# Substitutions in a minibinder against ThiS

The target is the sulfur carrier protein ThiS from Dietzia.

Target sequence: MIVTVNGEDRTLADGATVRALVTELDLPDEGVAIAVDGVVVPSSGWDDAPLGAGAEIDVLTAVQGG

Starting binder sequence: NNLSKEEKERAYKETMKRINELVKAEGDPEEAQKLVEFALVFRMLFNGKIDEEIARNKWIKILGDKEKVDKAMEAYKNEDFGKIFELLQ

Backbone model:
Amino acid sequence: MIVTVNGEDRTLADGATVRALVTELDLPDEGVAIAVDGVVVPSSGWDDAPLGAGAEIDVLTAVQGG
Amino acid sequence: NNLSKEEKERAYKETMKRINELVKAEGDPEEAQKLVEFALVFRMLFNGKIDEEIARNKWIKILGDKEKVDKAMEAYKNEDFGKIFELLQ
């Protein structure tokens, strides 16, 4: 399936969750906020948040030192 | 009293940079996460992806402080993005 991440198309496996996207992007578990179709998904819900084809995903990272 | 497009974008970027510095300095992971989520909502609002009413409601859920969010929304409307940063401290 195809989704957009920060305005750029990306192909994901069908049934992929937000967690799967986090892994694909090699993002840390902390300092990351993700919204799906304008709805913030807290990190506690990433494993249980399926993505649909055409989902618009916004990712913001802040790098924490140590 | 409105900034030019370039001035507004510069103020936005500076404010986002300062919020990122707050995240890096925050020792409590739950509070740091709230700051990152706040910043994401701010970016979506600034880029026109969500409107002010939606952003206000999301910020209330994130911060749990309606009065602080109302002040942040007023600062946003006045293009005083530095004030938004001050409210997060």

Every structure here, and every gain, loss or lack of change in binding, is computed rather than measured.

## Trial 1: N20F and R43H

Binder N20, in helix 1, rests against target A62. Binder R43, in helix 2, lies on target L60 and hydrogen-bonds to target N6 and the V59 backbone.

The pair of substitutions is predicted to weaken binding and is dropped. F20 spreads over target L60, T61, A62 and Q64, while H43 trades both arginine hydrogen bonds for one to target D58. Histidine's shorter reach may cost more than the phenyl ring gains.

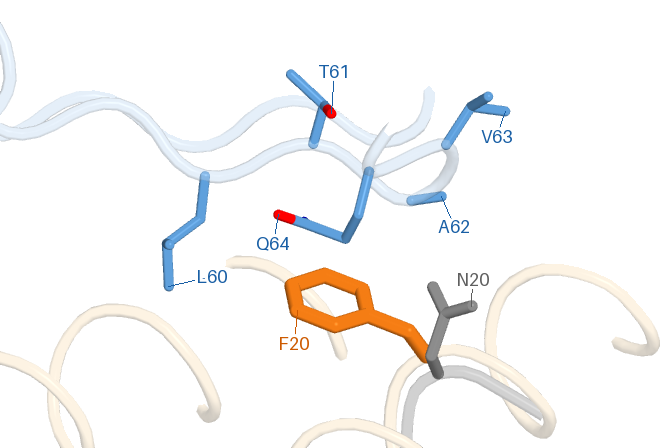
N20F near target L60, T61, A62 and Q64, with the old side chain gray, the new one orange and target residues blue. Only one of the repeated predictions is pictured each time, with dashes for its possible hydrogen bonds; the text follows the consensus of the predictions, so the two can differ.

## Trial 2: M16E and E37R

In the starting binder, M16 touches target L60, and E37 touches target V40.

This variant ranks far lower, so the starting design stays. No reliable bound arrangement emerges, leaving no contacts to interpret. Placing a carboxylate against a leucine could be costly, as could reversing the charge at binder position 37.

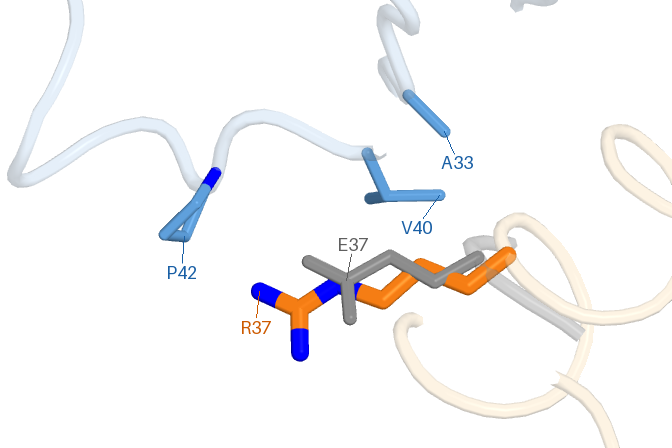
E37R with target A33, V40 and P42.

## Trial 3: R43L and K49Y

Leucine replaces the binder arginine that bonds to target N6 and V59. Tyrosine replaces K49, a binder loop residue that forms a salt bridge with target D58.

The calculation strongly disfavors the pair, and neither is kept. It cannot place the binder with confidence. Plausibly, removing two positive side chains takes away the polar anchors at this end of the interface.

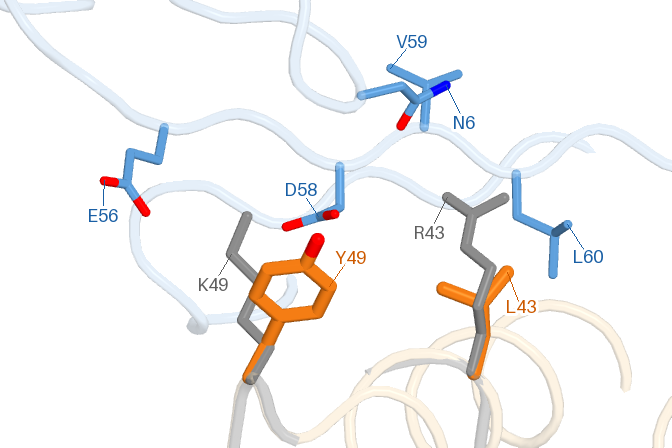
R43L and K49Y, overlaid on the earlier design's pose, near target N6, D58 and V59.

## Trial 4: L40F, V41Q and K49E

Binder L40 sits on the target's strands, among A33, I34, A35, D58 and L60. Binder V41 only grazes target V40, and binder K49 pairs with target D58.

Together the substitutions are predicted to destabilize the complex greatly, and all are discarded. With no trustworthy pose, the cause is uncertain. Repulsion between the new glutamate and target D58 is one candidate, and crowding by the phenylalanine is another.

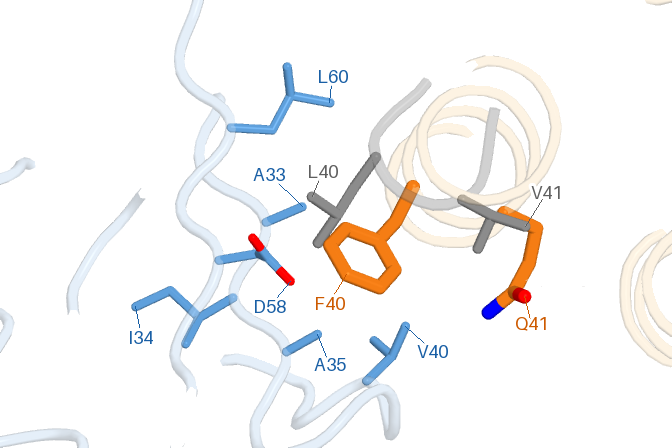
L40F and V41Q beside target A33, A35, V40 and L60.

## Trial 5: N20F and P29K

Binder N20 contacts target A62, whereas binder P29, in helix 2, has no steady partner on the target.

The variant ranks higher and becomes the best design so far. F20 lies against target L60 and A62, and K29 forms a salt bridge with target E30. Since N20F also appears in the lower-ranked first trial, the new charge pair is an attractive explanation, but neither substitution is tested alone.

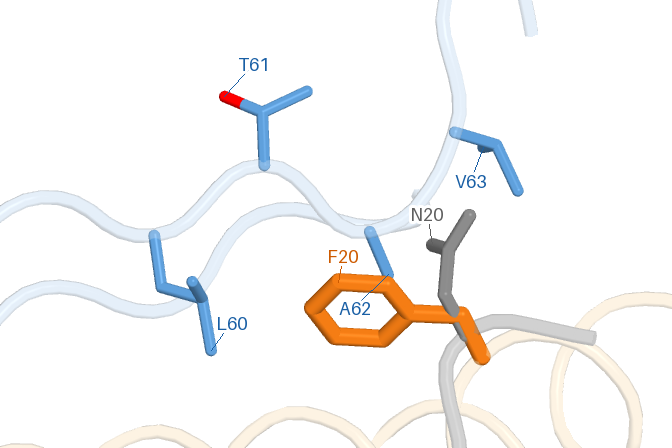
N20F with target L60, T61, A62 and V63.

## Trial 6: V36L, I54S and E86K

Binder V36, in helix 2, nestles against target G31, V32, A33 and A62. Binder I54 and E86, in helices 3 and 5, make no lasting target contact.

These substitutions are predicted to strengthen binding, and all three are carried forward. L36 keeps the contacts with target G31 through A33 and now reaches L60, while S54 and K86 remain out of contact. The longer leucine probably fills the space between two target segments more fully, although the other substitutions may contribute indirectly.

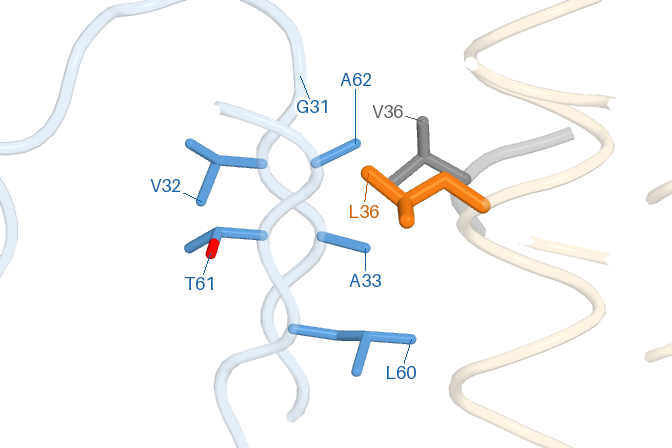
V36L among target G31, V32, A33, L60 and A62.

## Trial 7: F20M, L36A and V41M

Binder F20 and L36 both touch target L60, and L36 also covers target G31 through A33. Binder V41 just brushes target V40.

The combination is predicted to diminish binding and is set aside. M20 meets target L60 and A62, and M41 settles against target V40, but A36 retains only target G31. The methionines may be unable to make up for the hollow left by alanine.

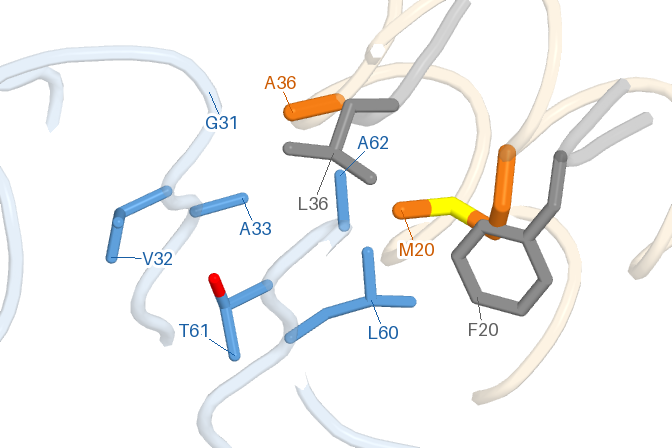
L36A and F20M near target G31, A33, L60 and A62.

## Trial 8: V41F and I50Y

Aromatic rings replace two binder residues at the rim of the interface: V41, in marginal contact with target V40, and the loop residue I50, equally marginal at target G38.

The variant ranks far below the best design so far and is not retained. Its position on the target is unresolved. One possibility is that these lightly engaged sites have too little room for large rings.

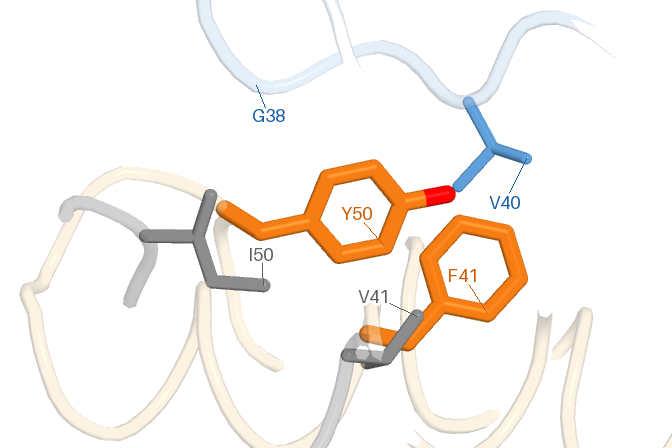
V41F and I50Y with target G38 and V40.

## Trial 9: L36I and E37R

Binder L36 spans target G31, V32, A33 and L60, and its neighbor E37 leans on target V40.

A large loss of binding is predicted, so both old residues stay. The binder adopts a different pose, in which I36 touches only target A33 and R37 forms salt bridges with target E56 and D58. Arginine may draw the helix toward this acidic patch, or the beta-branched isoleucine may fit the original site poorly. New salt bridges do not by themselves ensure a higher rank.

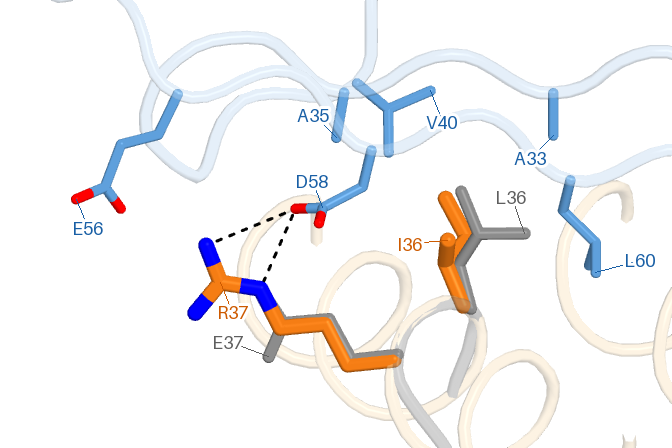
L36I and E37R, with the old binder superimposed on the new pose, near target A33, V40, E56 and D58.

## Trial 10: N2H and F20K

Binder N2 lies in the N-terminal loop without a steady target contact. Binder F20 rests on target L60.

The calculation favors this pair, and both substitutions are adopted. H2 makes no steady contact, while K20 still touches target L60, presumably through its hydrocarbon stem. Elsewhere in helix 1, binder M16 gains contact with target L60, and binder V23 and K24 with target A62. A flexible side chain may let this helix settle more comfortably; an aromatic ring appears unnecessary here.

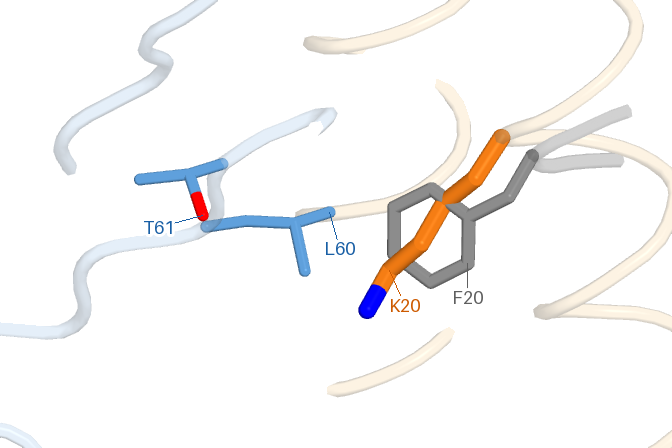
F20K beside target L60 and T61.

## Trial 11: K49R and K58G

Binder K49 makes a salt bridge with target D58. The binder's own residue 58, a lysine in helix 3, hydrogen-bonds to the backbone of target G38.

The two substitutions are predicted to boost binding and join the best design so far. R49 bridges to both target E56 and D58, a role that likely suits its broad guanidinium group. G58 gives up the hydrogen bond, but binder I50 now presses against target G38. Several helix 1 contacts disappear, suggesting that they are not essential.

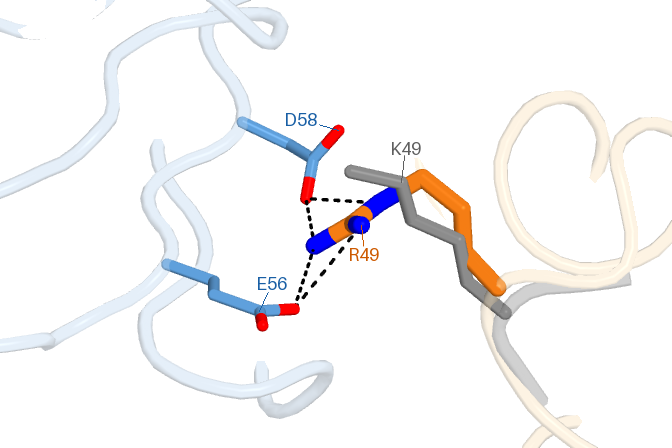
K49R with target E56 and D58.

## Trial 12: L40F and R43H

Binder L40 occupies the strand surface formed by target A33 through A35, D58 and L60. One helical turn away, R43 bonds to target N6 and V59.

This pair is strongly disfavored by the calculation and is rejected. F40 keeps the leucine's partners and adds target V40, while H43 again switches to target D58. Farther along the helix, binder Q33 loses its hydrogen bond to the target V32 backbone. The bulkier ring may shift helix 2 just as the arginine anchor is removed.

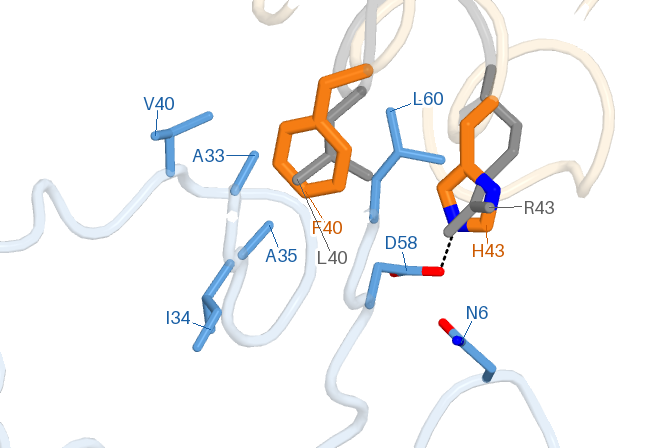
L40F and R43H among target N6, A33, A35, V40, D58 and L60.

## Trial 13: L36H and E37Q

Binder L36 now touches target G31 through A33, L60 and A62, and binder E37 lies against target V40.

The substitutions are predicted to destabilize the complex and are not kept. H36 hydrogen-bonds to the backbones of target G31 and L60, and Q37 still meets target V40, but binder Q33 loses its bond to target V32. The new bonds may not repay the cost of taking a polar ring out of water.

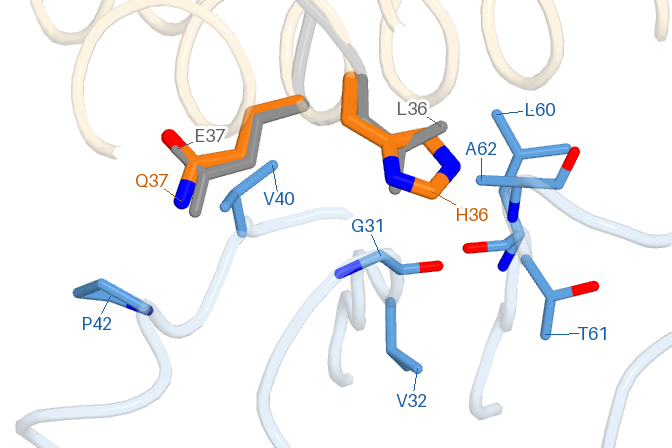
L36H and E37Q near target G31, V32, V40 and L60.

## Trial 14: R43S and M44T

Small hydroxyl-bearing residues replace two long binder side chains: R43, which reaches target N6, V59 and L60, and M44, which covers target A35, G38 and D58.

The result ranks much lower, leaving the best design so far unchanged. S43 has no steady target contact, and T44 keeps target G38 and D58 but loses A35. Both seem too short to do the work of their predecessors.

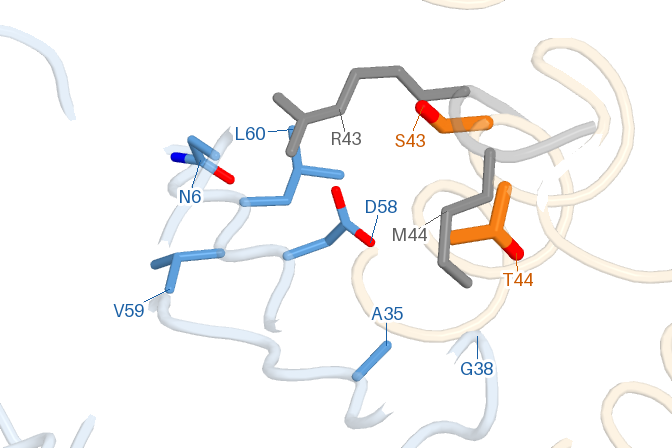
M44T and R43S with target N6, A35, G38, D58 and V59.

## Trial 15: Q33I and A39L

In binder helix 2, Q33 hydrogen-bonds to the target V32 backbone, and A39 scarcely reaches target L60.

Predicted binding is essentially unchanged, and the pair is not carried forward. I33 loses the hydrogen bond and only skims target V32 and A33, while L39 makes fuller contact with target L60. The loss and gain may cancel, or both may be small.

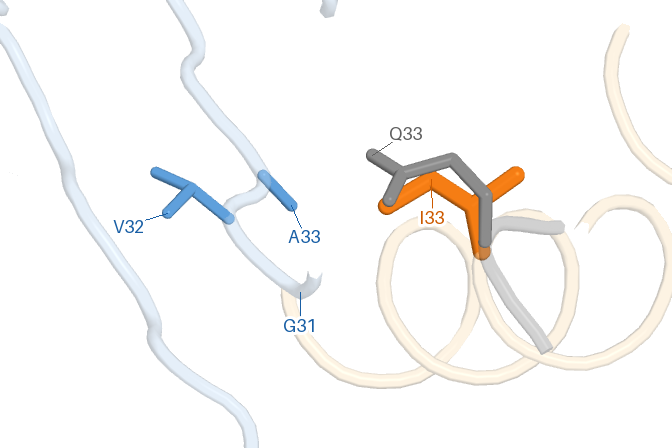
Q33I beside target G31, V32 and A33.

## Trial 16: V23E and K29H

Binder V23, in helix 1, has only a glancing contact with target A62. Binder K29 holds the salt bridge to target E30.

These substitutions are predicted to weaken binding sharply, and both are dropped. H29 has no steady target contact, and E23 sits at the fringe of target G31 and A62. Losing the salt bridge is a likely cause, perhaps compounded by adding negative charge near the target's E30 loop.

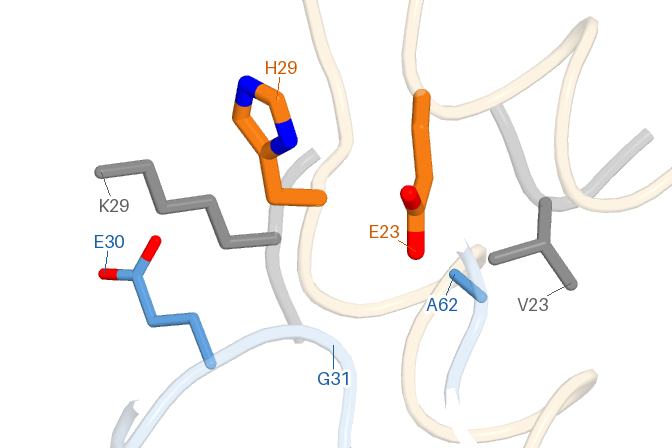
K29H and V23E with target E30, G31 and A62.

## Trial 17: L36R and L40F

Both central leucines of the binder are replaced. Between them they cover target G31 through A35, along with D58, L60 and A62.

The calculation heavily disfavors the variant, so the leucines remain. It yields no dependable model of the complex. A charge and a larger ring are probably hard to accommodate on this mostly nonpolar surface.

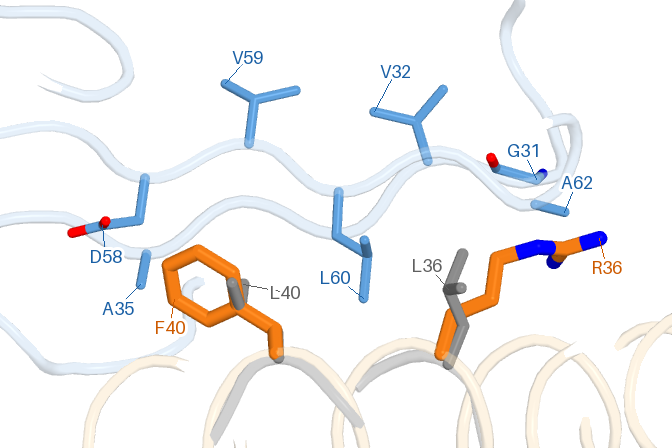
L40F and L36R, overlaid on the earlier design's pose, near target G31, V32, A35, D58 and L60.

## Trial 18: L36F and E37R

Phenylalanine replaces binder L36, between the target's G31 and L60 segments. Arginine replaces binder E37, which touches target V40.

The variant ranks lower and is not adopted. F36 retains the leucine's partners and adds target T61, and R37 touches target V40 and P42. These broader contacts do not explain the decline.

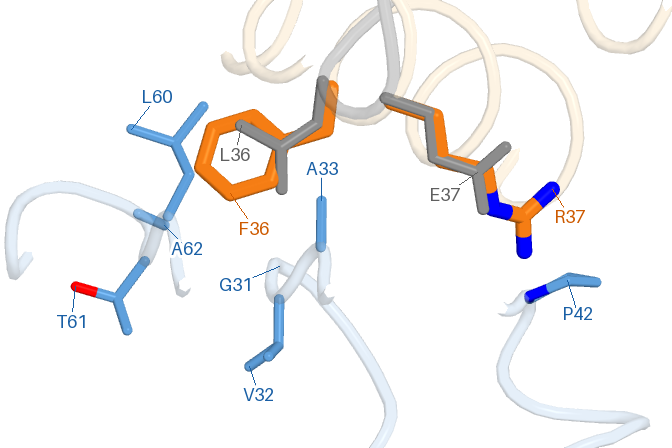
L36F and E37R among target G31, A33, P42, L60 and T61.

## The final design

The best design overall comes from trial 11 and ranks far above the start. It carries N2H, N20K, P29K, V36L, K49R, I54S, K58G and E86K, and its interface is predicted with confidence.

Final binder sequence: NHLSKEEKERAYKETMKRIKELVKAEGDKEEAQKLLEFALVFRMLFNGRIDEESARNGWIKILGDKEKVDKAMEAYKNEDFGKIFKLLQ

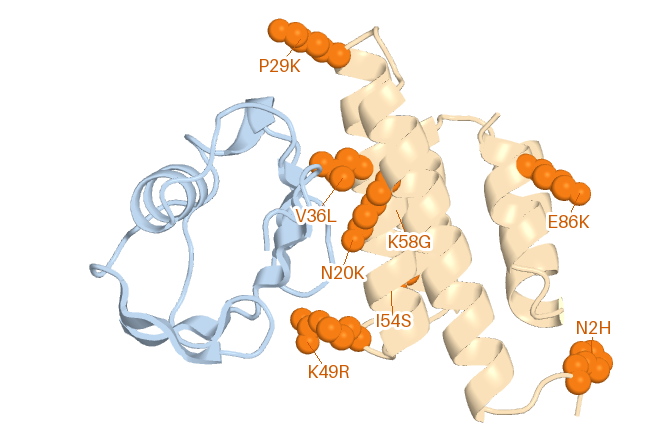
The final complex, with the target pale blue, the binder pale orange and side chains that differ from the start shown as orange spheres.

## What this target wants from a binder

The predictions favor a helix that lays medium-sized nonpolar side chains across the target's strands. Binder L36, L40 and M44 form this center, covering target G31 through A35 and L60.

Around it they favor long, positively charged binder residues: K29 for target E30, R43 for target N6 and the V59 backbone, and R49 for target E56 and D58. Binder position 20 accepts lysine, and positions 33 and 39 tolerate a joint change to larger nonpolar character.

The calculation disfavors variants that shorten R43, remove the positive charge at binder position 29 or 49, replace E37 with arginine or glutamine, or put glutamate at 16 or 23. The same holds for rings at binder positions 40, 41 and 50, and for every tested replacement of L36. Because these substitutions all come in combinations, the preferences seen repeatedly, for binder L36, E37, L40, V41 and R43, are better supported than any drawn from a single trial.